# A minibinder against Shigella flexneri tRNA-specific adenosine deaminase

The target, the enzyme's CMP/dCMP-type deaminase domain: FSHEYWMRHALTLAKRAWDEREVPVGAVLVHNNRVIGEGWNRPIGRHDPTAHAEIMALRQGGLVMQNYRLIDATLYVTLEPCVMCAGAMIHSRIGRVVFGARDAKTGAAGSL

The starting binder, 89 residues long: SVRLLRQLVGPDRIIFLVENEDGTKELLVIHDDGTNMVIEALQPGGAEALFNRLAASAPDGEVIDADSPTPESLAERIQAAARRIAASR

Co-folded model of the target and the binder:
């Protein structure tokens, strides 16, 4: 599975955030080619300033792995992480983070 | 907490030498793979020695000694590095 494969999944989660009137960020946490966490941005709807896509995905991954250290896991995020989420990634000892480096104008495929 | 020791600023990537709470050291490599920004955590035996070899073989690289005693400071440095690499395209 390629980075593009998992990033397309993260983009579908970003669409959920968009549909909920949130900043459209999605995240997928992968370990051994399996999804162990998913998240989308919800700070407005959850009344929770920490309810970012990355945080949701990392929390789920910690429960699945029964470990706060997410060794050999890859987090895919559709947008550059904020400082809070970067700090959470550092604490998780995650092996890799992949995020979009280009403008978000190329969102989901198809005519808009 | 995780502490930034030094960084190597190269033309297409930035490498952080960091020290974990248990005294172990690792490299965080930030680069653009053509489509995405990628952050990789590498724990080679002798992370500091590997950093020094990479610095010596990067003629346009700039080594910056850092003292970053907090995870927030490292997180800010990582975000700044990603933005620098994205802007250089």
């Amino acid at each position: 599975f390629s980075h593009e494969y998992w990033m397309r999944h993260a983009l579908t989660l970003a669409k959920r955030a968009w549909d909920e009137r949130e900043v459209p960020v999605g995240a997928v946490l992968v370990h051994n080619n399996r999804v162990i966490g998913e998240g989308w941005n919800r700070p407005i709807g959850r009344h929770d300033p920490t309810a970012h896509a990355e945080i949701m995905a990392l929390r789920q991954g910690g429960l699945v792995m029964q470990n706060y250290r997410l060794i050999d896991a890859t987090l895919y995020v559709t947008l550059e992480p904020c400082v809070m989420c970067a700090g959470a990634m550092i604490h998780s000892r995650i092996g890799r983070v992949v995020f979009g480096a280009r403008d978000a104008k190329t969102g989901a495929a198809g005519s808009l | 907490s995780v502490r930034l020791l030094r960084q190597l600023v190269g033309p297409d990537r930035i490498i952080f030498l960091v020290e974990n709470e248990d005294g172990t050291k690792e490299l965080l490599v930030i680069h653009d793979d053509g489509t995405n920004m990628v952050i990789e955590a590498l724990q080679p035996g002798g992370a500091e020695a590997l950093f020094n070899r990479l610095a010596a073989s990067a003629p346009d690289g700039e080594v910056i000694d850092a003292d970053s005693p907090t995870p927030e400071s490292l997180a800010e440095r990582i975000q700044a590095a990603a933005r620098r690499i994205a802007a250089s395209r």

The site combines a strand edge with a helix face. The binder's fourth strand forms backbone hydrogen bonds with target Gly95, Val97 and Phe99, while its second helix lies across target Val83, Ala86, Ile90 and His91. All structures and outcomes here come from comparing computed models, not from measurement. Edited residues always belong to the binder.

## 1. Glu40 to Gln, Gln79 to Trp

Glu40, on the fourth strand, forms a salt bridge with target Arg96, and Gln79, on the second helix, hydrogen-bonds to the backbone of target Pro81. Should both edits be made, recognition is predicted to deteriorate sharply, so the starting design stays. The variant cannot be placed reliably. Lost charge pairing or tryptophan's bulk could be responsible.

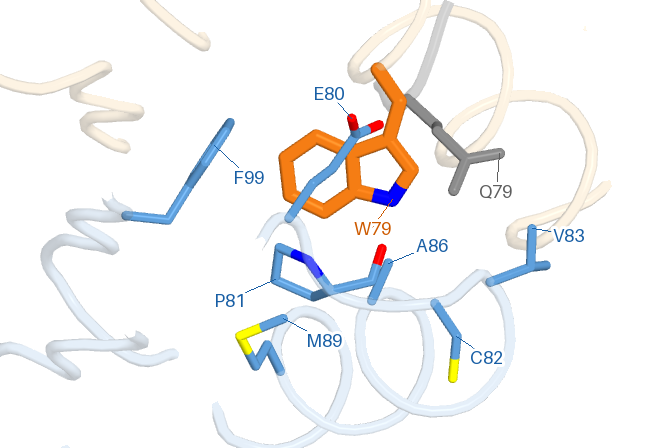
Gln79 (gray) to Trp (orange), with target residues (blue) including Glu80, Pro81 and Val83. These views use one predicted model apiece and draw its polar contacts as dashes; the discussion ignores those that don't recur across predictions.

## 2. Val2 to Phe, Met37 to Leu

Val2, in the opening loop, touches target Ile90, while the strand residue Met37 rests on target Phe99 and Ala101. The variant is expected to bind about as avidly as the starting design and is set aside. Phe2 also reaches target His91 and Arg93, and Leu37 keeps the backbone pairing. Loss of the salt bridge from binder Arg83 to target Glu80 may offset the gains.

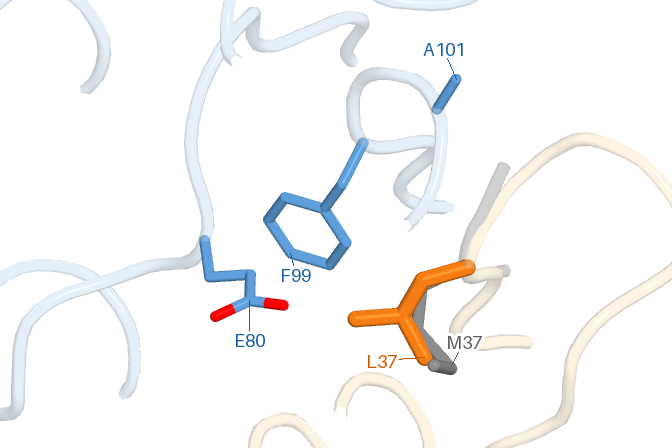
Met37 to Leu beside target Glu80, Phe99 and Ala101.

## 3. Gln43 to Phe, Ala75 to Tyr, Arg83 to Ser

The loop residue Gln43 grazes target Arg93. On the helix, Ala75 meets target Ala86 and Arg83 pairs with target Glu80. Against the starting design, this variant is predicted to bind far more weakly and is dropped. No dependable arrangement emerges, perhaps because the helix gains bulk while losing a salt bridge.

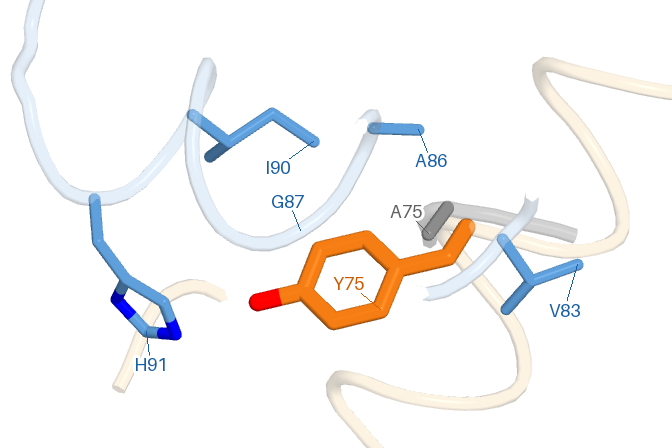
Ala75 to Tyr near target Ala86, Gly87 and Ile90.

## 4. Gln43 to Trp, Arg89 to Met

Gln43 brushes target Arg93, and the terminal Arg89 hydrogen-bonds to the backbone of target Ala101. Under these edits, predicted affinity goes down, and neither is kept. Trp43 finds no lasting partner, while Met89 lies against target Ala101 and Arg102. Methionine's side chain cannot donate arginine's hydrogen bond, which may contribute.

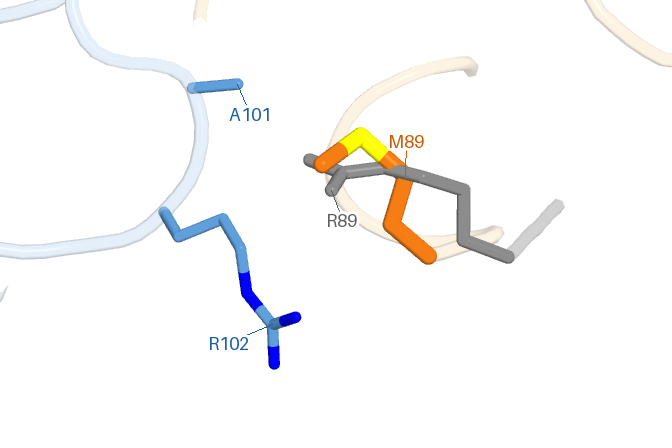
Arg89 to Met beside target Ala101 and Arg102.

## 5. Ala75 to Tyr, Gln79 to Arg

Ala75 sits against target Ala86, and Gln79 bonds to the backbone of target Pro81. With these edits, computed affinity falls, leaving the starting design in place. Tyr75 spreads over target Val83, Ala86, Gly87 and Ile90, and Arg79 pairs with target Glu80. However, binder Leu74 and Glu76 lose their packing, suggesting that the larger side chains disturb the fit between the helices.

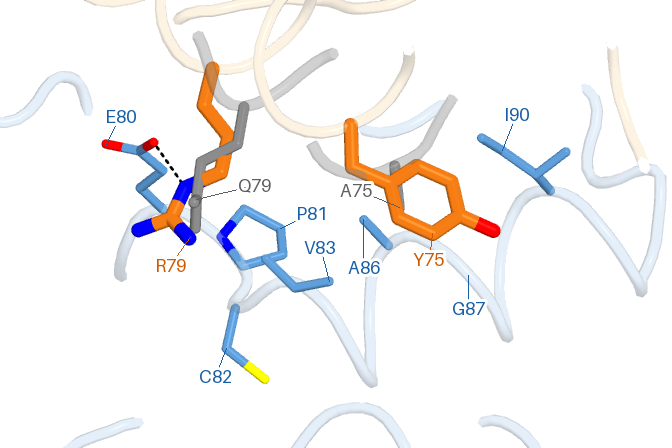
Ala75 to Tyr and Gln79 to Arg facing target Glu80, Pro81, Ala86 and Ile90.

## 6. Val38 to Ile, Ile39 to Lys

In the paired strand, Val38 contacts target Arg96 and Val98, and Ile39 contacts target Val97 and Phe99. When the edits are modeled, the complex is greatly destabilized, and both are discarded. The binder's position becomes uncertain. The likelier cause is lysine, whose charge is costly to bury among nonpolar groups.

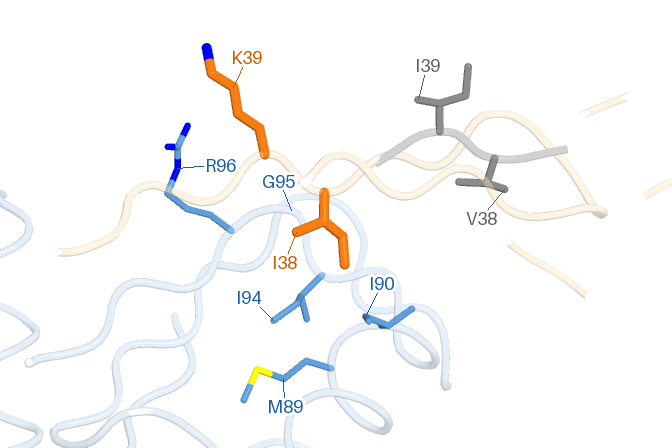
Val38 to Ile and Ile39 to Lys near target Ile90, Ile94 and Arg96, with the earlier binder overlaid on the variant's pose.

## 7. Asn20 to Asp, Ile78 to Ala

Asn20, on the second strand, just reaches target Arg93, and the helix residue Ile78 leans on target Ile90. Should these edits be made, recognition is predicted to continue essentially unaltered, so the variant is not adopted. Asp20 forms salt bridges with target Arg69 and Arg93, but Ala78 loses touch with the target. An electrostatic gain may cancel a packing loss.

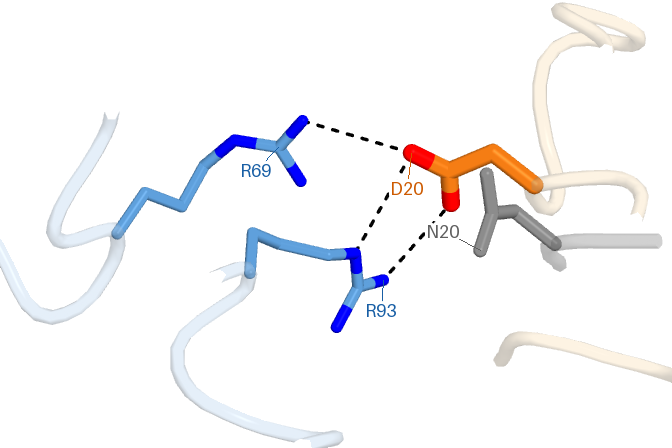
Asn20 to Asp with target Arg69 and Arg93.

## 8. Asn20 to Asp, Ala41 to Leu

Asn20 skims target Arg93, while the strand residue Ala41 touches target Gly95 and bonds to its backbone. This variant is expected to bind more avidly than the starting design and becomes the best design so far. Asp20 again pairs with both target arginines. Leu41 keeps the backbone bond and lies against target Arg93, whose long hydrocarbon stem can suit a nonpolar neighbor. Either edit, or both, may supply the gain.

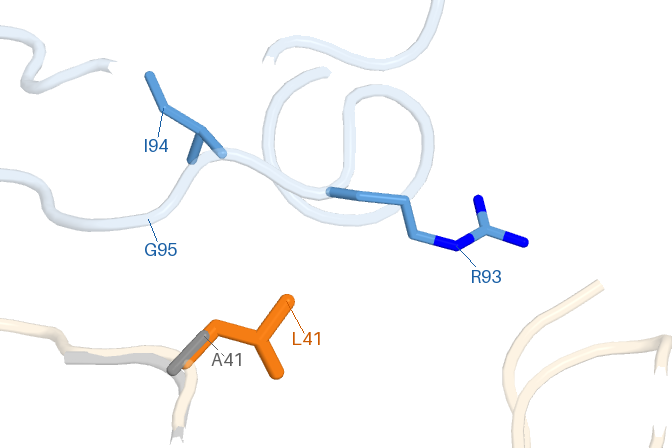
Ala41 to Leu beside target Arg93, Ile94 and Gly95.

## 9. Asp32 to Gly, Thr35 to Gln, Ile39 to Glu

Asp32, on the third strand, has no steady partner, and the loop residue Thr35 makes only glancing contacts, including target Gly100 and Arg102. Ile39 rests on target Val97 and Phe99. Versus the best design so far, the variant is predicted to bind much more weakly and is dropped. Its placement is unreliable. As with lysine, charge at position 39 is the suspect, though the edits are not separated.

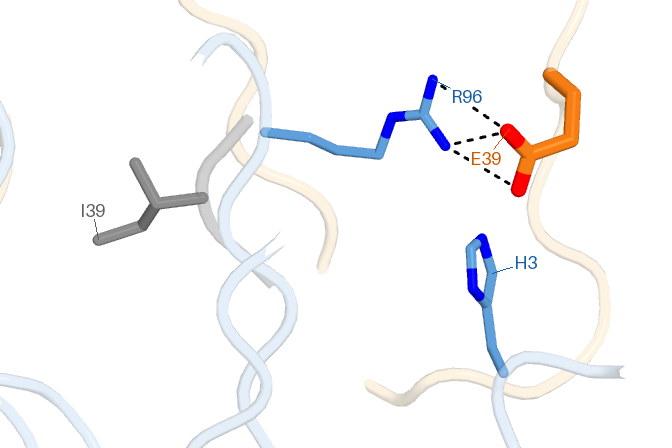
Ile39 to Glu with target His3 and Arg96, the earlier binder superposed on the variant's pose.

## 10. Gly10 to Ala, Ile15 to Val, Leu28 to Tyr

These residues lie on the first three strands, none in steady contact with the target. Under the edits, predicted affinity goes up, and all three are carried forward. Tyr28 reaches target Ile90 as binder Val2 withdraws from it. The ring may cover that nonpolar side chain better, although the other edits could act through the binder's fold.

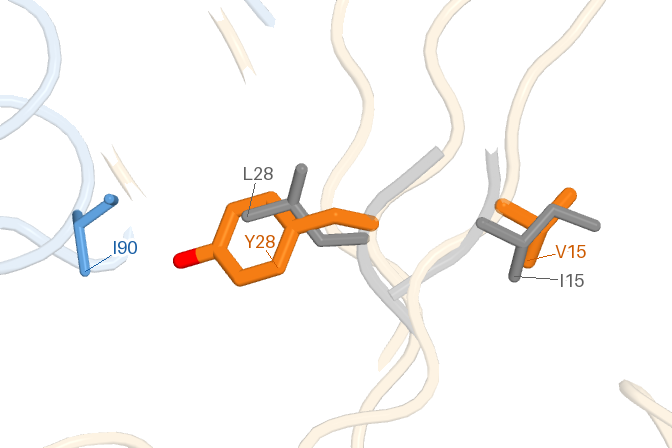
Leu28 to Tyr and Ile15 to Val, with target Ile90.

## 11. Val2 to Ile, Glu76 to Arg

Val2 now only grazes target Ile90, and the helix residue Glu76 lies against target Val83. With these edits, computed affinity stays about where it was, and the variant is set aside. Ile2 contacts target Ile90 and Arg93, but binder Tyr28 leaves target Ile90 and Arg76 scarcely meets target Val83, apparently an even trade.

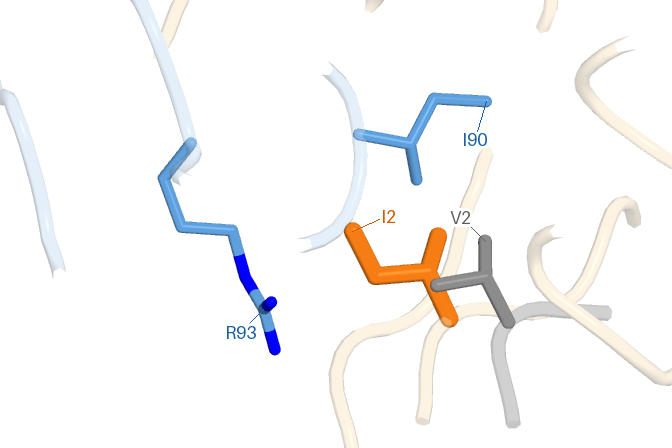
Val2 to Ile near target Ile90 and Arg93.

## 12. Ile39 to Phe, Ala75 to Trp

Ile39 fits against target Val97 and Phe99, and Ala75 against target Ala86. When both edits are modeled, the complex is strongly destabilized, so neither is kept. Phe39 holds its backbone bond but loses target Phe99. Trp75 reaches target Pro81, while binder Asp20 parts from target Arg93. The large rings probably shift the binder across a closely fitted surface.

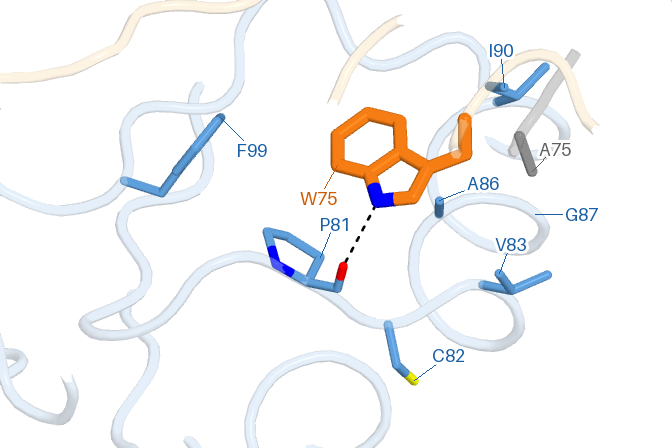
Ala75 to Trp among target Pro81, Val83, Ala86 and Ile90.

## 13. Glu72 to Ala, Glu76 to Arg

On the second helix, Glu72 has no regular target partner and Glu76 touches target Val83. Should both be replaced, predicted recognition continues much as before, and the best design so far stands. Ala72 remains out of contact and Arg76 only brushes target Val83, suggesting that neither acid is essential.

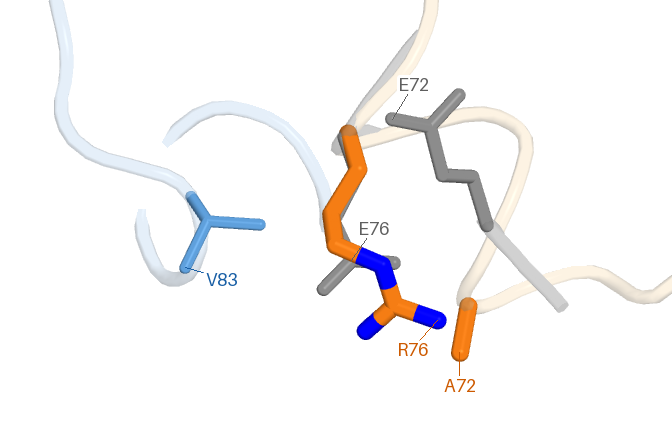
Glu76 to Arg and Glu72 to Ala, with target Val83.

## 14. Gln43 to Arg, Glu76 to Arg

Gln43 now lightly touches target Ile71, and Glu76 rests on target Val83. The variant is expected to bind slightly more avidly than the best design so far and takes its place. Arg43 lies against target Ile71, despite the nearby positive charge of target Arg69. Binder Asp20 and Glu21 both pair with that target arginine, perhaps easing the repulsion, while binder Val2 replaces Tyr28 at target Ile90. Since earlier variants with Arg76 change little, Arg43 is the likelier contributor.

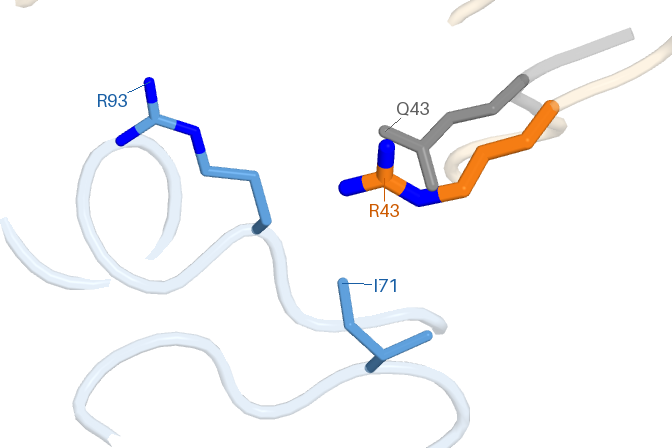
Gln43 to Arg beside target Ile71 and Arg93.

## 15. Ser1 to Gly, Val2 to Ile

Ser1 skims target Arg93, and Val2 contacts target Ile90. The variant and the best design so far are predicted to bind about equally, so the edits are left out. Gly1 makes no lasting contact, and Ile2 only grazes target Ile90 and Arg93. This chain end seems to contribute little.

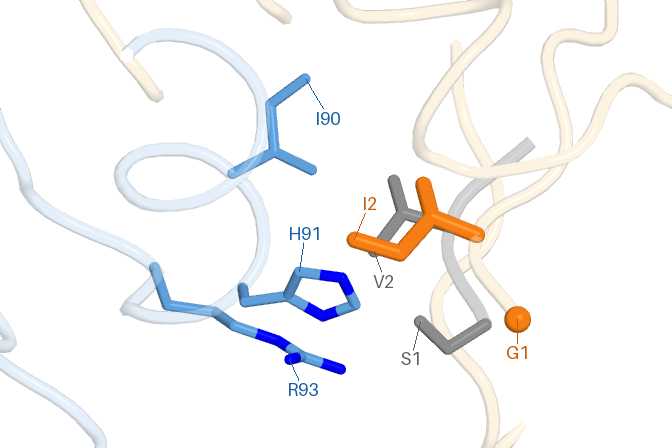
Val2 to Ile and Ser1 to Gly near target Ile90, His91 and Arg93.

## 16. Val2 to Ile, Gln7 to Glu, Ile30 to Val

Val2 touches target Ile90, whereas the strand residues Gln7 and Ile30 have no steady target contact. Under these edits, computed affinity holds roughly steady, and none is adopted. Ile2 again meets target Ile90 only lightly, and Glu7 and Val30 stay off the interface, which plausibly explains the result.

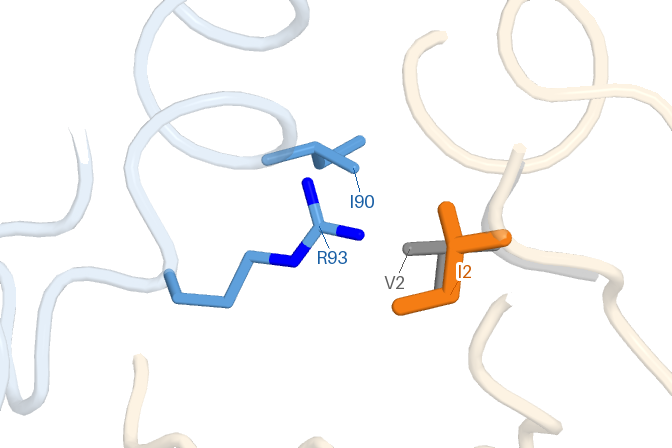
Val2 to Ile with target Ile90 and Arg93.

## The resulting design

The overall best is variant 14: SVRLLRQLVAPDRIVFLVEDEDGTKELYVIHDDGTNMVIELLRPGGAEALFNRLAASAPDGEVIDADSPTPESLARRIQAAARRIAASR

It carries Ala10, Val15, Asp20, Tyr28, Leu41, Arg43 and Arg76. Its interface is modeled with confidence, and it is predicted to bind far better than the starting design.

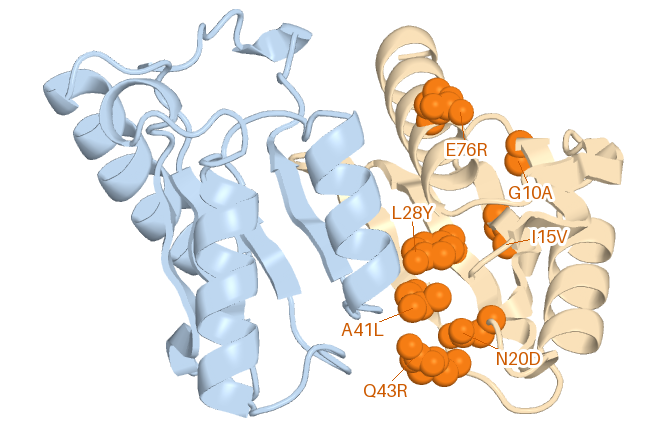
The final complex, with the target pale blue, the binder pale orange and side chains that differ from the start as orange spheres.

## What the target wants

The predictions favor a strand paired through binder positions 37, 39 and 41 with target Phe99, Val97 and Gly95. Medium-sized nonpolar side chains suit these positions, with Glu40 retained opposite target Arg96. On the helix, they favor a small Ala75 against target Ala86, nonpolar Leu74 and Ile78 against target Ile90, and polar Gln79 and Arg83 toward target Pro81 and Glu80.

Predicted gains come around this core, in variants with an acid at position 20 facing target Arg69 and Arg93, leucine at 41 and, more tentatively, tyrosine at 28 and arginine at 43. Positions 2 and 76 appear tolerant. The models argue against charge or an aromatic ring at 39 and bulky replacements at 75 or 79: every such variant fares worse, although each also carries other edits.